Biochemist: The target is tubulin-specific chaperone A from Giardia intestinalis: MTGSILQRAKAYEAVLVAELREIDKDAKYLQVCQRKYGDIMNIPIEHLQREFEARKALLKLLHKTIALIKDSPPCAREIWAEFEAASKEIY

The starting minibinder is: SNKTLAEVLKEIDELLAKLRAAGGKNATLADQLQRIVNDIPPDDSGPSDARKARVLDRAKKEIEDRARAQ

Modelled complex:
């Protein structure tokens, strides 16, 4: 059970890291478009920045959660439930 | 969302037609969106189709929001 939760947490970590990389590349491409098209892209870029910061915060929380699970394996289910609850406040 | 590039381009064509029919400031918004679409590279030398789709969908939504605000 603890190994299954930790496997799920590590899979989610990989998803978040990949999403952060894609958002960064999208933002860079959108900034190139902004230089050509003026202010039309300002709000889309701001939305991407919000999405980036939210995932960054979530990744920090996930890293803390993984460390807690490793320190207290029998409590993994409770620790994961706490992560899930806290993540809703980020989003 | 995970719309394909073809799906996003179809939605943009529909939006362009509505904006041009409405005229005025909406026709200007259509011209802006059309320029963005025309400048997206057609081949693999630039960003992937998935990135093109995401960027174009965001531009489309921004144009929709500006049209709605008028």
């Amino acid at each position: 059970m603890t190994g299954s939760i930790l496997q799920r947490a590590k899979a989610y970590e990989a998803v978040l890291v990949a999403e952060l990389r894609e958002i960064d590349k999208d933002a860079k491409y959108l900034q190139v478009c902004q230089r050509k098209y003026g202010d039309i892209m300002n709000i889309p870029i701001e939305h991407l920045q919000r999405e980036f910061e939210a995932r960054k915060a979530l990744l920090k929380l996930l890293h803390k959660t993984i460390a807690l699970i490793k320190d207290s394996p029998p409590c993994a289910r409770e620790i994961w439930a706490e992560f899930e609850a806290a993540s809703k406040e980020i989003y | 969302s995970n719309k394909t590039l073809a799906e996003v381009l179809k939605e943009i064509d529909e939006l362009l037609a509505k904006l041009r029919a409405a005229g005025g400031k909406n026709a200007t918004l259509a011209d802006q969106l059309q320029r963005i679409v025309n400048d997206i590279p057609p081949d693999d030398s630039g960003p992937s189709d998935a990135r093109k789709a995401r960027v174009l969908d965001r531009a489309k939504k921004e144009i929709e929001d500006r049209a709605r605000a008028q």

Structural biologist: All structures here are computed, and each effect comes from comparing predicted interfaces rather than from measurement.

Biochemist: Is R35Q expected to keep, gain or lose binding?

Structural biologist: Likely to keep it. Arg35, in the binder's second helix, rests against the target's Tyr37, and glutamine makes a backbone hydrogen bond there instead. The binder's Asp39 loses its salt bridge to target Lys36, so the changes may offset each other. The starting design remains the baseline, which only an improvement displaces.

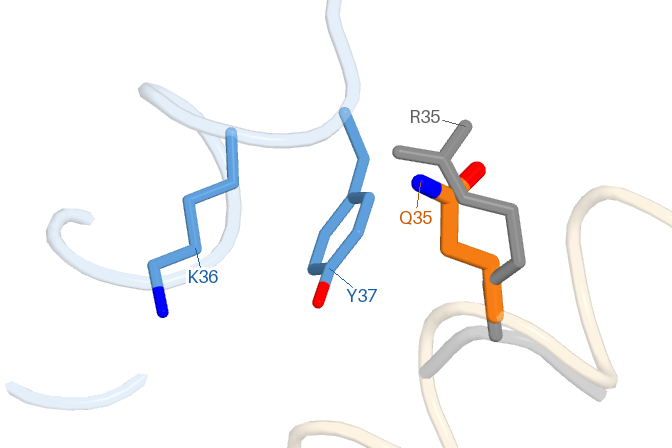
R35Q beside target Lys36 and Tyr37, with the old side chain gray, the new one orange and target residues blue. The close-ups each come from a single predicted structure, whose polar contacts are dashed; the text goes by what most predictions agree on, which may be fewer bonds.

Biochemist: Is Q32V better, worse or the same as the baseline?

Structural biologist: Far worse, by prediction. Gln32, also in the second helix, lies against the target's Ile40, and with valine no reliable bound arrangement emerges. Valine is more hydrophobic, but it is also shorter and less suited to helices, which may matter more here.

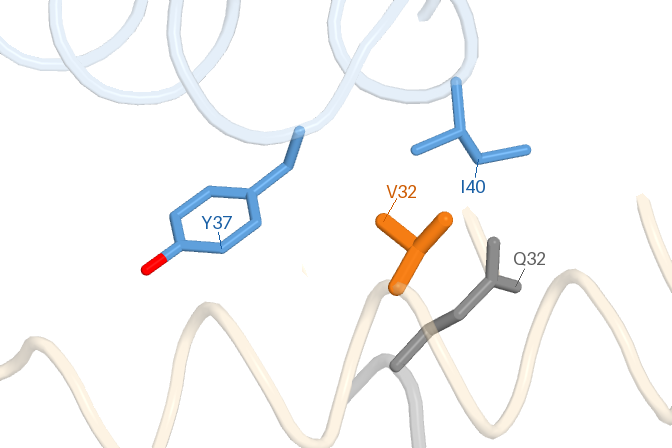
Q32V with target Tyr37 and Ile40.

Biochemist: Does R58K reduce binding?

Structural biologist: Yes, in the model it does. Arg58, in the binder's third helix, touches target Leu48 and forms a salt bridge with Glu51. Lysine keeps the charge, yet the complex becomes uncertain. Perhaps it lacks the broad, flat end that arginine can lay against the target.

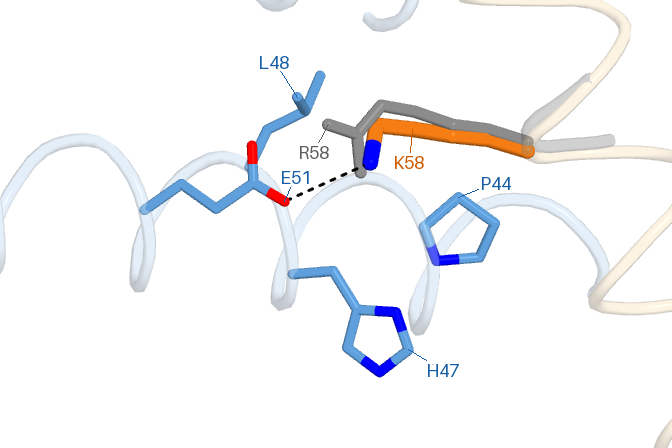
R58K with target Pro44, His47, Leu48 and Glu51.

Biochemist: If we swap in R51H, does the binder hold on any differently?

Structural biologist: Yes, its predicted hold is much weaker. Arg51, in the third helix, bridges the target's Glu22 and Asp26 and lies along Lys25 and Tyr29, despite Lys25's like charge. The histidine variant has no dependable placement. Being shorter and mostly neutral, histidine probably cannot serve both acids.

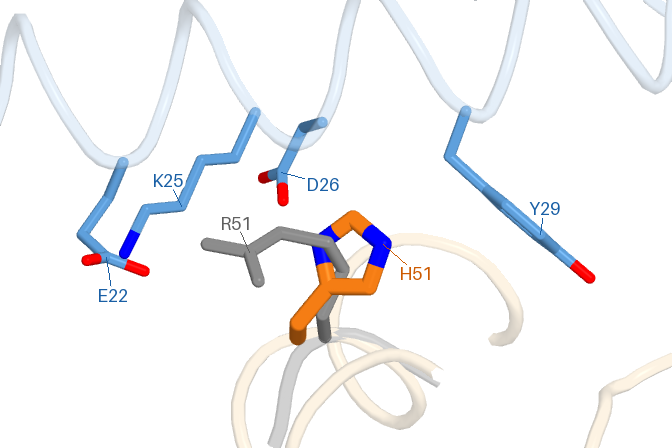
R51H with target Glu22, Lys25, Asp26 and Tyr29.

Biochemist: Any binding penalty from R54K?

Structural biologist: Yes, a penalty is predicted. One turn further along, the binder's Arg54 pairs with the same target acids, Glu22 and Asp26. With lysine the docking is uncertain, suggesting that arginine's reach and forked hydrogen bonding matter beyond its charge.

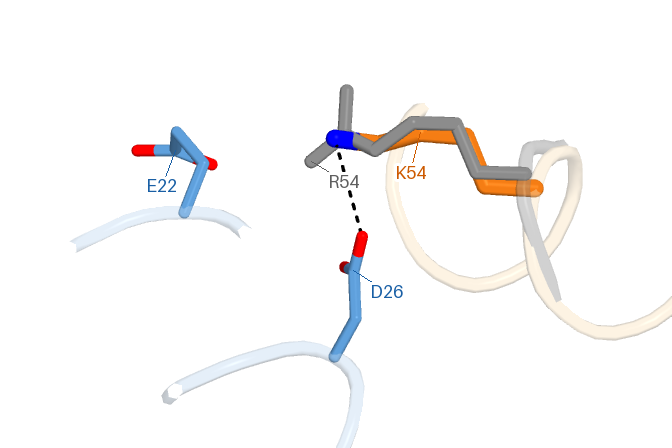
R54K with target Glu22 and Asp26.

Biochemist: Would V55A help or hurt the interaction?

Structural biologist: Neither, as modelled. Val55, in the third helix, touches the target's Tyr29 and Leu30, while alanine reaches only Tyr29. The Leu30 contact seems dispensable, but dropping it gains nothing, so valine stays.

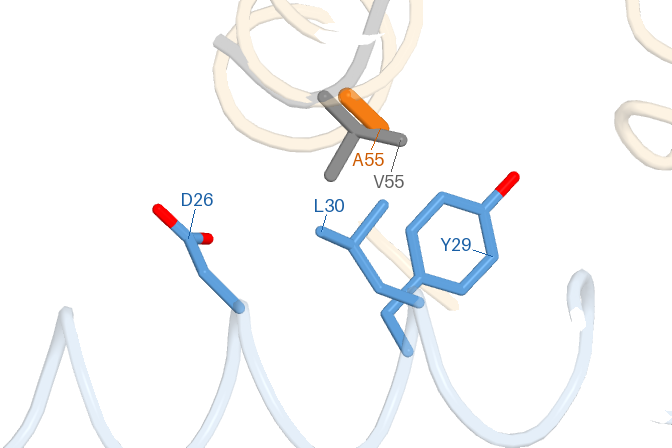
V55A with target Asp26, Tyr29 and Leu30.

Biochemist: What is expected of I36W: binding kept, gained or lost?

Structural biologist: Likely to lose binding. Ile36, in the second helix, nestles against the target's Tyr37 and Met41. Tryptophan leaves the model unsure where the binder sits, plausibly because its large rings overfill that hydrophobic space.

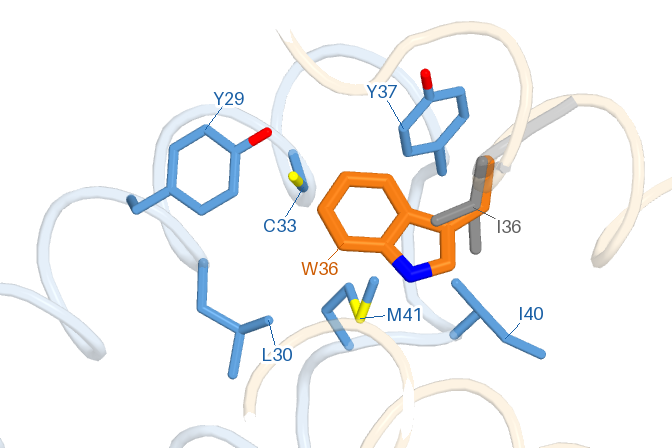
I36W, overlaid on the baseline pose, with target Tyr29, Leu30, Cys33, Tyr37, Ile40 and Met41.

Biochemist: How does R66D compare with the baseline?

Structural biologist: About the same in predicted binding. Arg66, late in the third helix, hydrogen-bonds to the backbone of target Asp39 and touches target Ile40. Aspartate makes no lasting contact, and the binder shifts. Its Gln32 gains target Ile43, and its Arg35 and Ile36 gain target Ile40. Meanwhile its Ile36 leaves target Tyr37, and its Asp39 loses polar links to target Lys36 and Tyr37. The new packing may compensate, but we keep arginine.

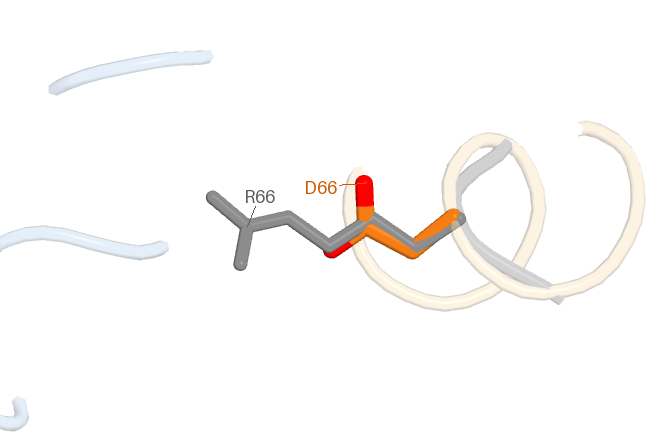
R66D, with the old binder overlaid on the new pose and no target residue near enough to draw.

Biochemist: Does E62R weaken binding?

Structural biologist: Yes, the prediction is weaker. Glu62, in the third helix, lies against the target's Ile40, Ile43 and Pro44, and the arginine variant finds no convincing position. Extra length or reversed charge could be responsible, but those contacts don't tell us which.

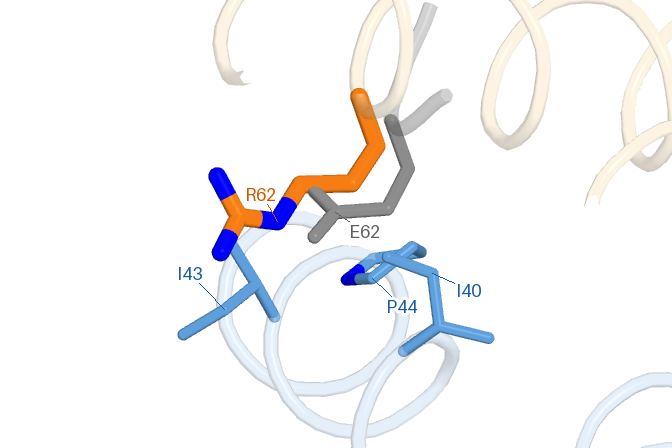
E62R with target Ile40, Ile43 and Pro44.

Biochemist: With P47I swapped in, does the hold change?

Structural biologist: Not really; it is computed to be much as before. Pro47, in the loop preceding the third helix, rests on the target's Tyr29, and so does isoleucine. The binder's Ile40 loses that tyrosine, while its Arg51 moves clear of target Lys25's positive charge, possibly an even trade. Proline stays.

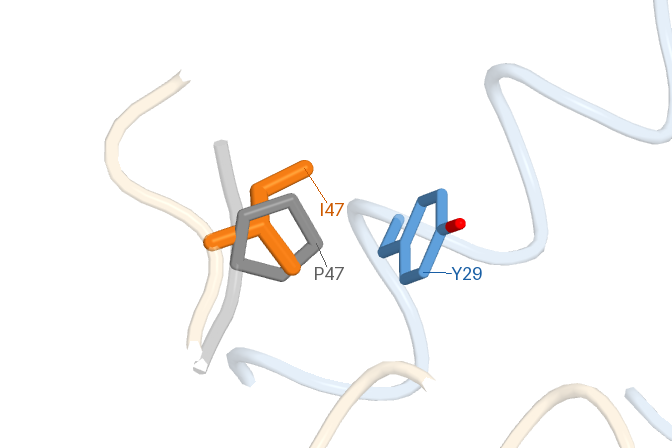
P47I with target Tyr29.

Biochemist: Is there a penalty for R51F?

Structural biologist: Yes, a predicted penalty, with no trustworthy bound arrangement. Phenylalanine could in principle pack against target Tyr29, but it cannot replace arginine's salt bridges to Glu22 and Asp26. Together with histidine, it points to a need for a long, positive side chain.

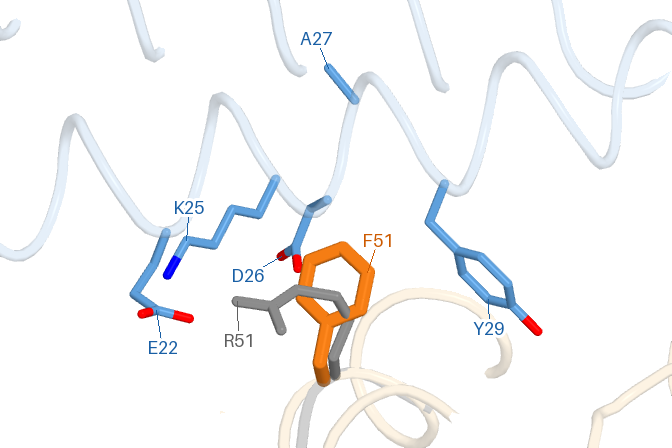
R51F, overlaid on the baseline pose, with target Glu22, Lys25, Asp26, Ala27 and Tyr29.

Biochemist: Would A59G help or hurt?

Structural biologist: It is predicted to help greatly, and becomes the baseline. Ala59, in the third helix, only grazes target Met41, while glycine lightly brushes Ile43 and Pro44 as the binder resettles. The binder's Gln32 gains target Ile43, and its Arg35 and Ile36 gain target Ile40. Its Ile36 gives up target Tyr37, and its Asp39 loses the polar links to target Lys36 and Tyr37.

Glycine usually destabilizes helices, but removing the methyl group may let this one sit closer. R66D makes those same exchanges without benefit, so they alone don't explain the gain.

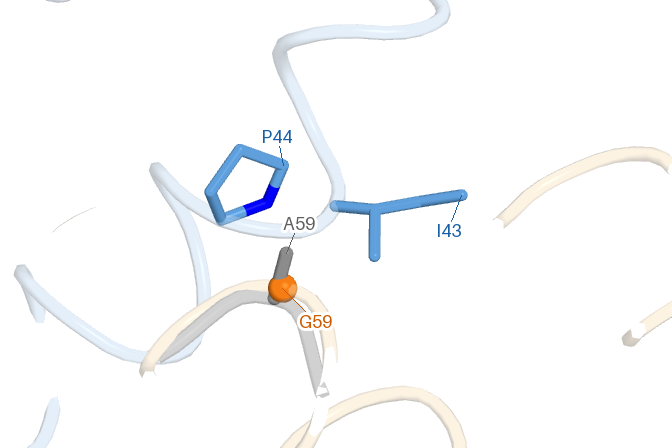
A59G, with the old binder overlaid on the new pose, beside target Ile43 and Pro44.

Biochemist: Should we expect G59V to keep, gain or lose binding?

Structural biologist: Likely to lose it. Valine presses on target Met41 and the binder shifts again. Its Ile36 returns to target Tyr37, and its Glu62 and Ile63 meet target Pro44 and Ile40, respectively. But its Gln32 and Ile36 lose target Ile43, and its Arg35 loses target Ile40. Since alanine also trails glycine, a side chain here seems to obstruct the preferred fit. Glycine stays.

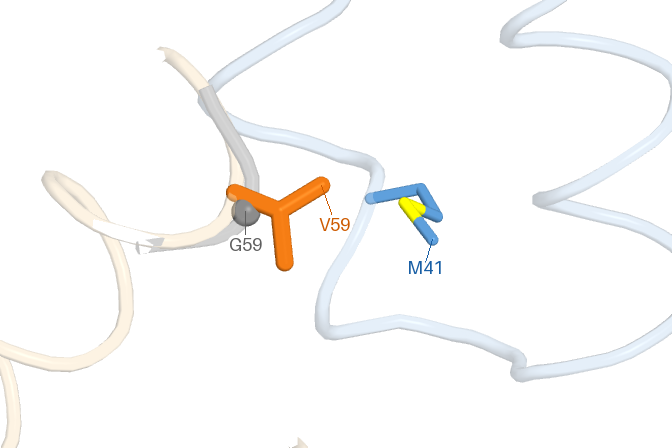
G59V, with the old binder overlaid on the new pose, beside target Met41.

Biochemist: Is P47G better, worse or the same?

Structural biologist: About the same, the model says. Glycine keeps only a faint touch on target Tyr29, where proline packs against it, so the proline ring appears inessential. The baseline is unchanged.

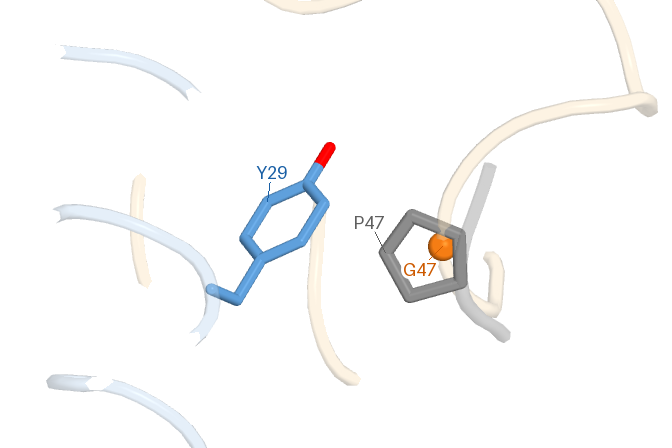
P47G with target Tyr29.

Biochemist: Does P47A reduce binding?

Structural biologist: No, it increases predicted binding, and we carry it forward. Alanine preserves the packing on target Tyr29, and the binder's Asp44 gains a hydrogen bond to that tyrosine. A methyl group may let the loop adjust while keeping the contact glycine largely gives up. Isoleucine brings no gain, though that step uses the earlier baseline.

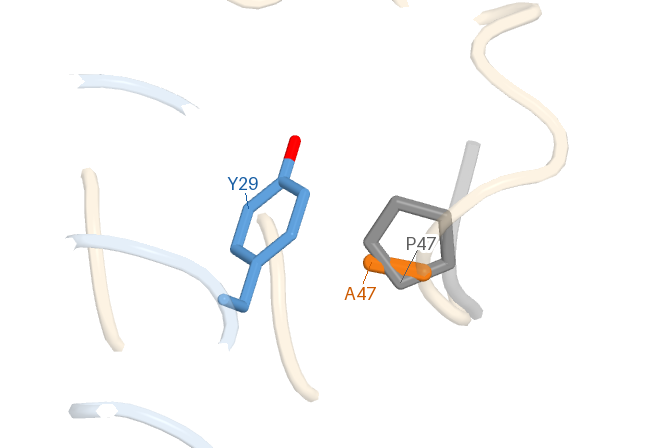
P47A with target Tyr29.

Biochemist: If we swap in R58Y, does the binder hold on differently?

Structural biologist: Yes, it is expected to hold on better, and this becomes the baseline. In the current pose, Arg58 forms salt bridges with target Asp26 and Glu51 and touches Pro44, His47 and Leu48. Tyrosine keeps those last three, loses Glu51, and both packs against and hydrogen-bonds to Asp26.

The gain comes even though the binder's Arg54 loses target Glu22 and its Arg51 nears target Lys25 again. Given the lysine result, I infer that a flat group with a hydrogen-bond donor matters more here than charge.

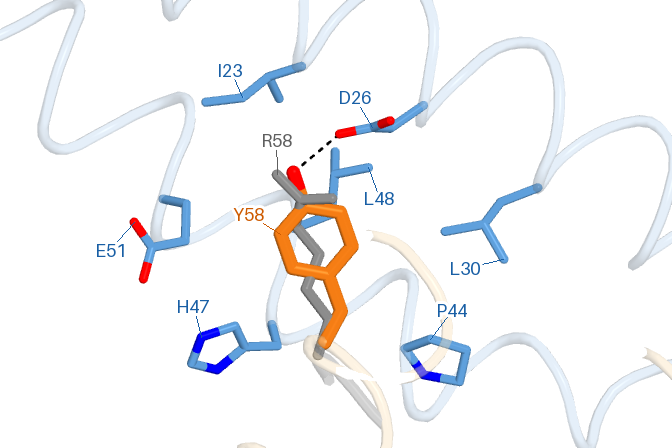
R58Y with target Ile23, Asp26, Leu30, Pro44, His47, Leu48 and Glu51.

Biochemist: Does D65S carry a binding penalty?

Structural biologist: None predicted, and no bonus either. Asp65, late in the third helix, forms a salt bridge with target Arg50, whereas serine makes no persistent contact. That pair apparently contributes little, perhaps because water competes for it. Aspartate stays.

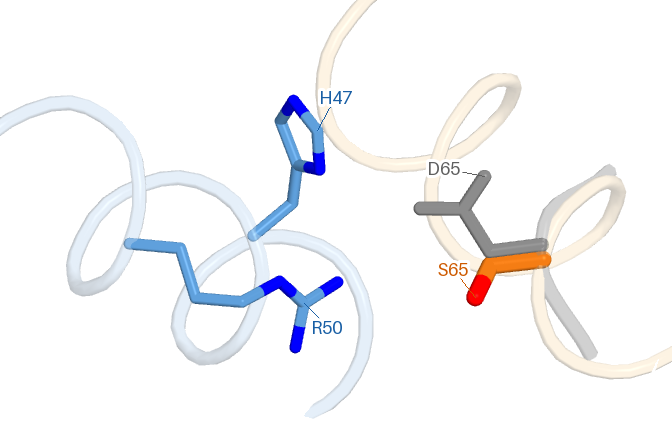
D65S with target His47 and Arg50.

Biochemist: Which design is best overall?

Structural biologist: The one combining A59G, P47A and R58Y, which has a confidently modelled interface and far better predicted binding than the start: SNKTLAEVLKEIDELLAKLRAAGGKNATLADQLQRIVNDIPPDDSGASDARKARVLDYGKKEIEDRARAQ

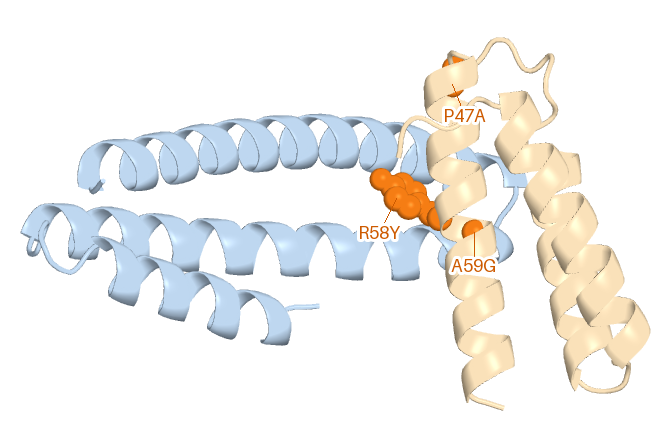
The final complex, with the target pale blue, the binder pale orange and side chains that differ from the start as orange spheres.

Biochemist: What does this target want from a binder?

Structural biologist: The predictions favor arginines at binder positions 51 and 54, facing the target's acidic Glu22 and Asp26, and tyrosine at 58, spanning Asp26, Pro44, His47 and Leu48. They favor glycine at 59, apparently for a close fit, and alanine at 47, which joins the binder's Asp44, Ile40 and Val55 around target Tyr29. The binder's Gln32 and Ile36 cover target Ile40 and Ile43, while its Glu62 touches Ile43 and pairs with Arg50.

Positions 35, 55, 65 and 66 each tolerate the replacement tried. The predictions argue against histidine or phenylalanine at 51, lysine at 54 or 58, valine at 32, arginine at 62, and added bulk at 36 or 59.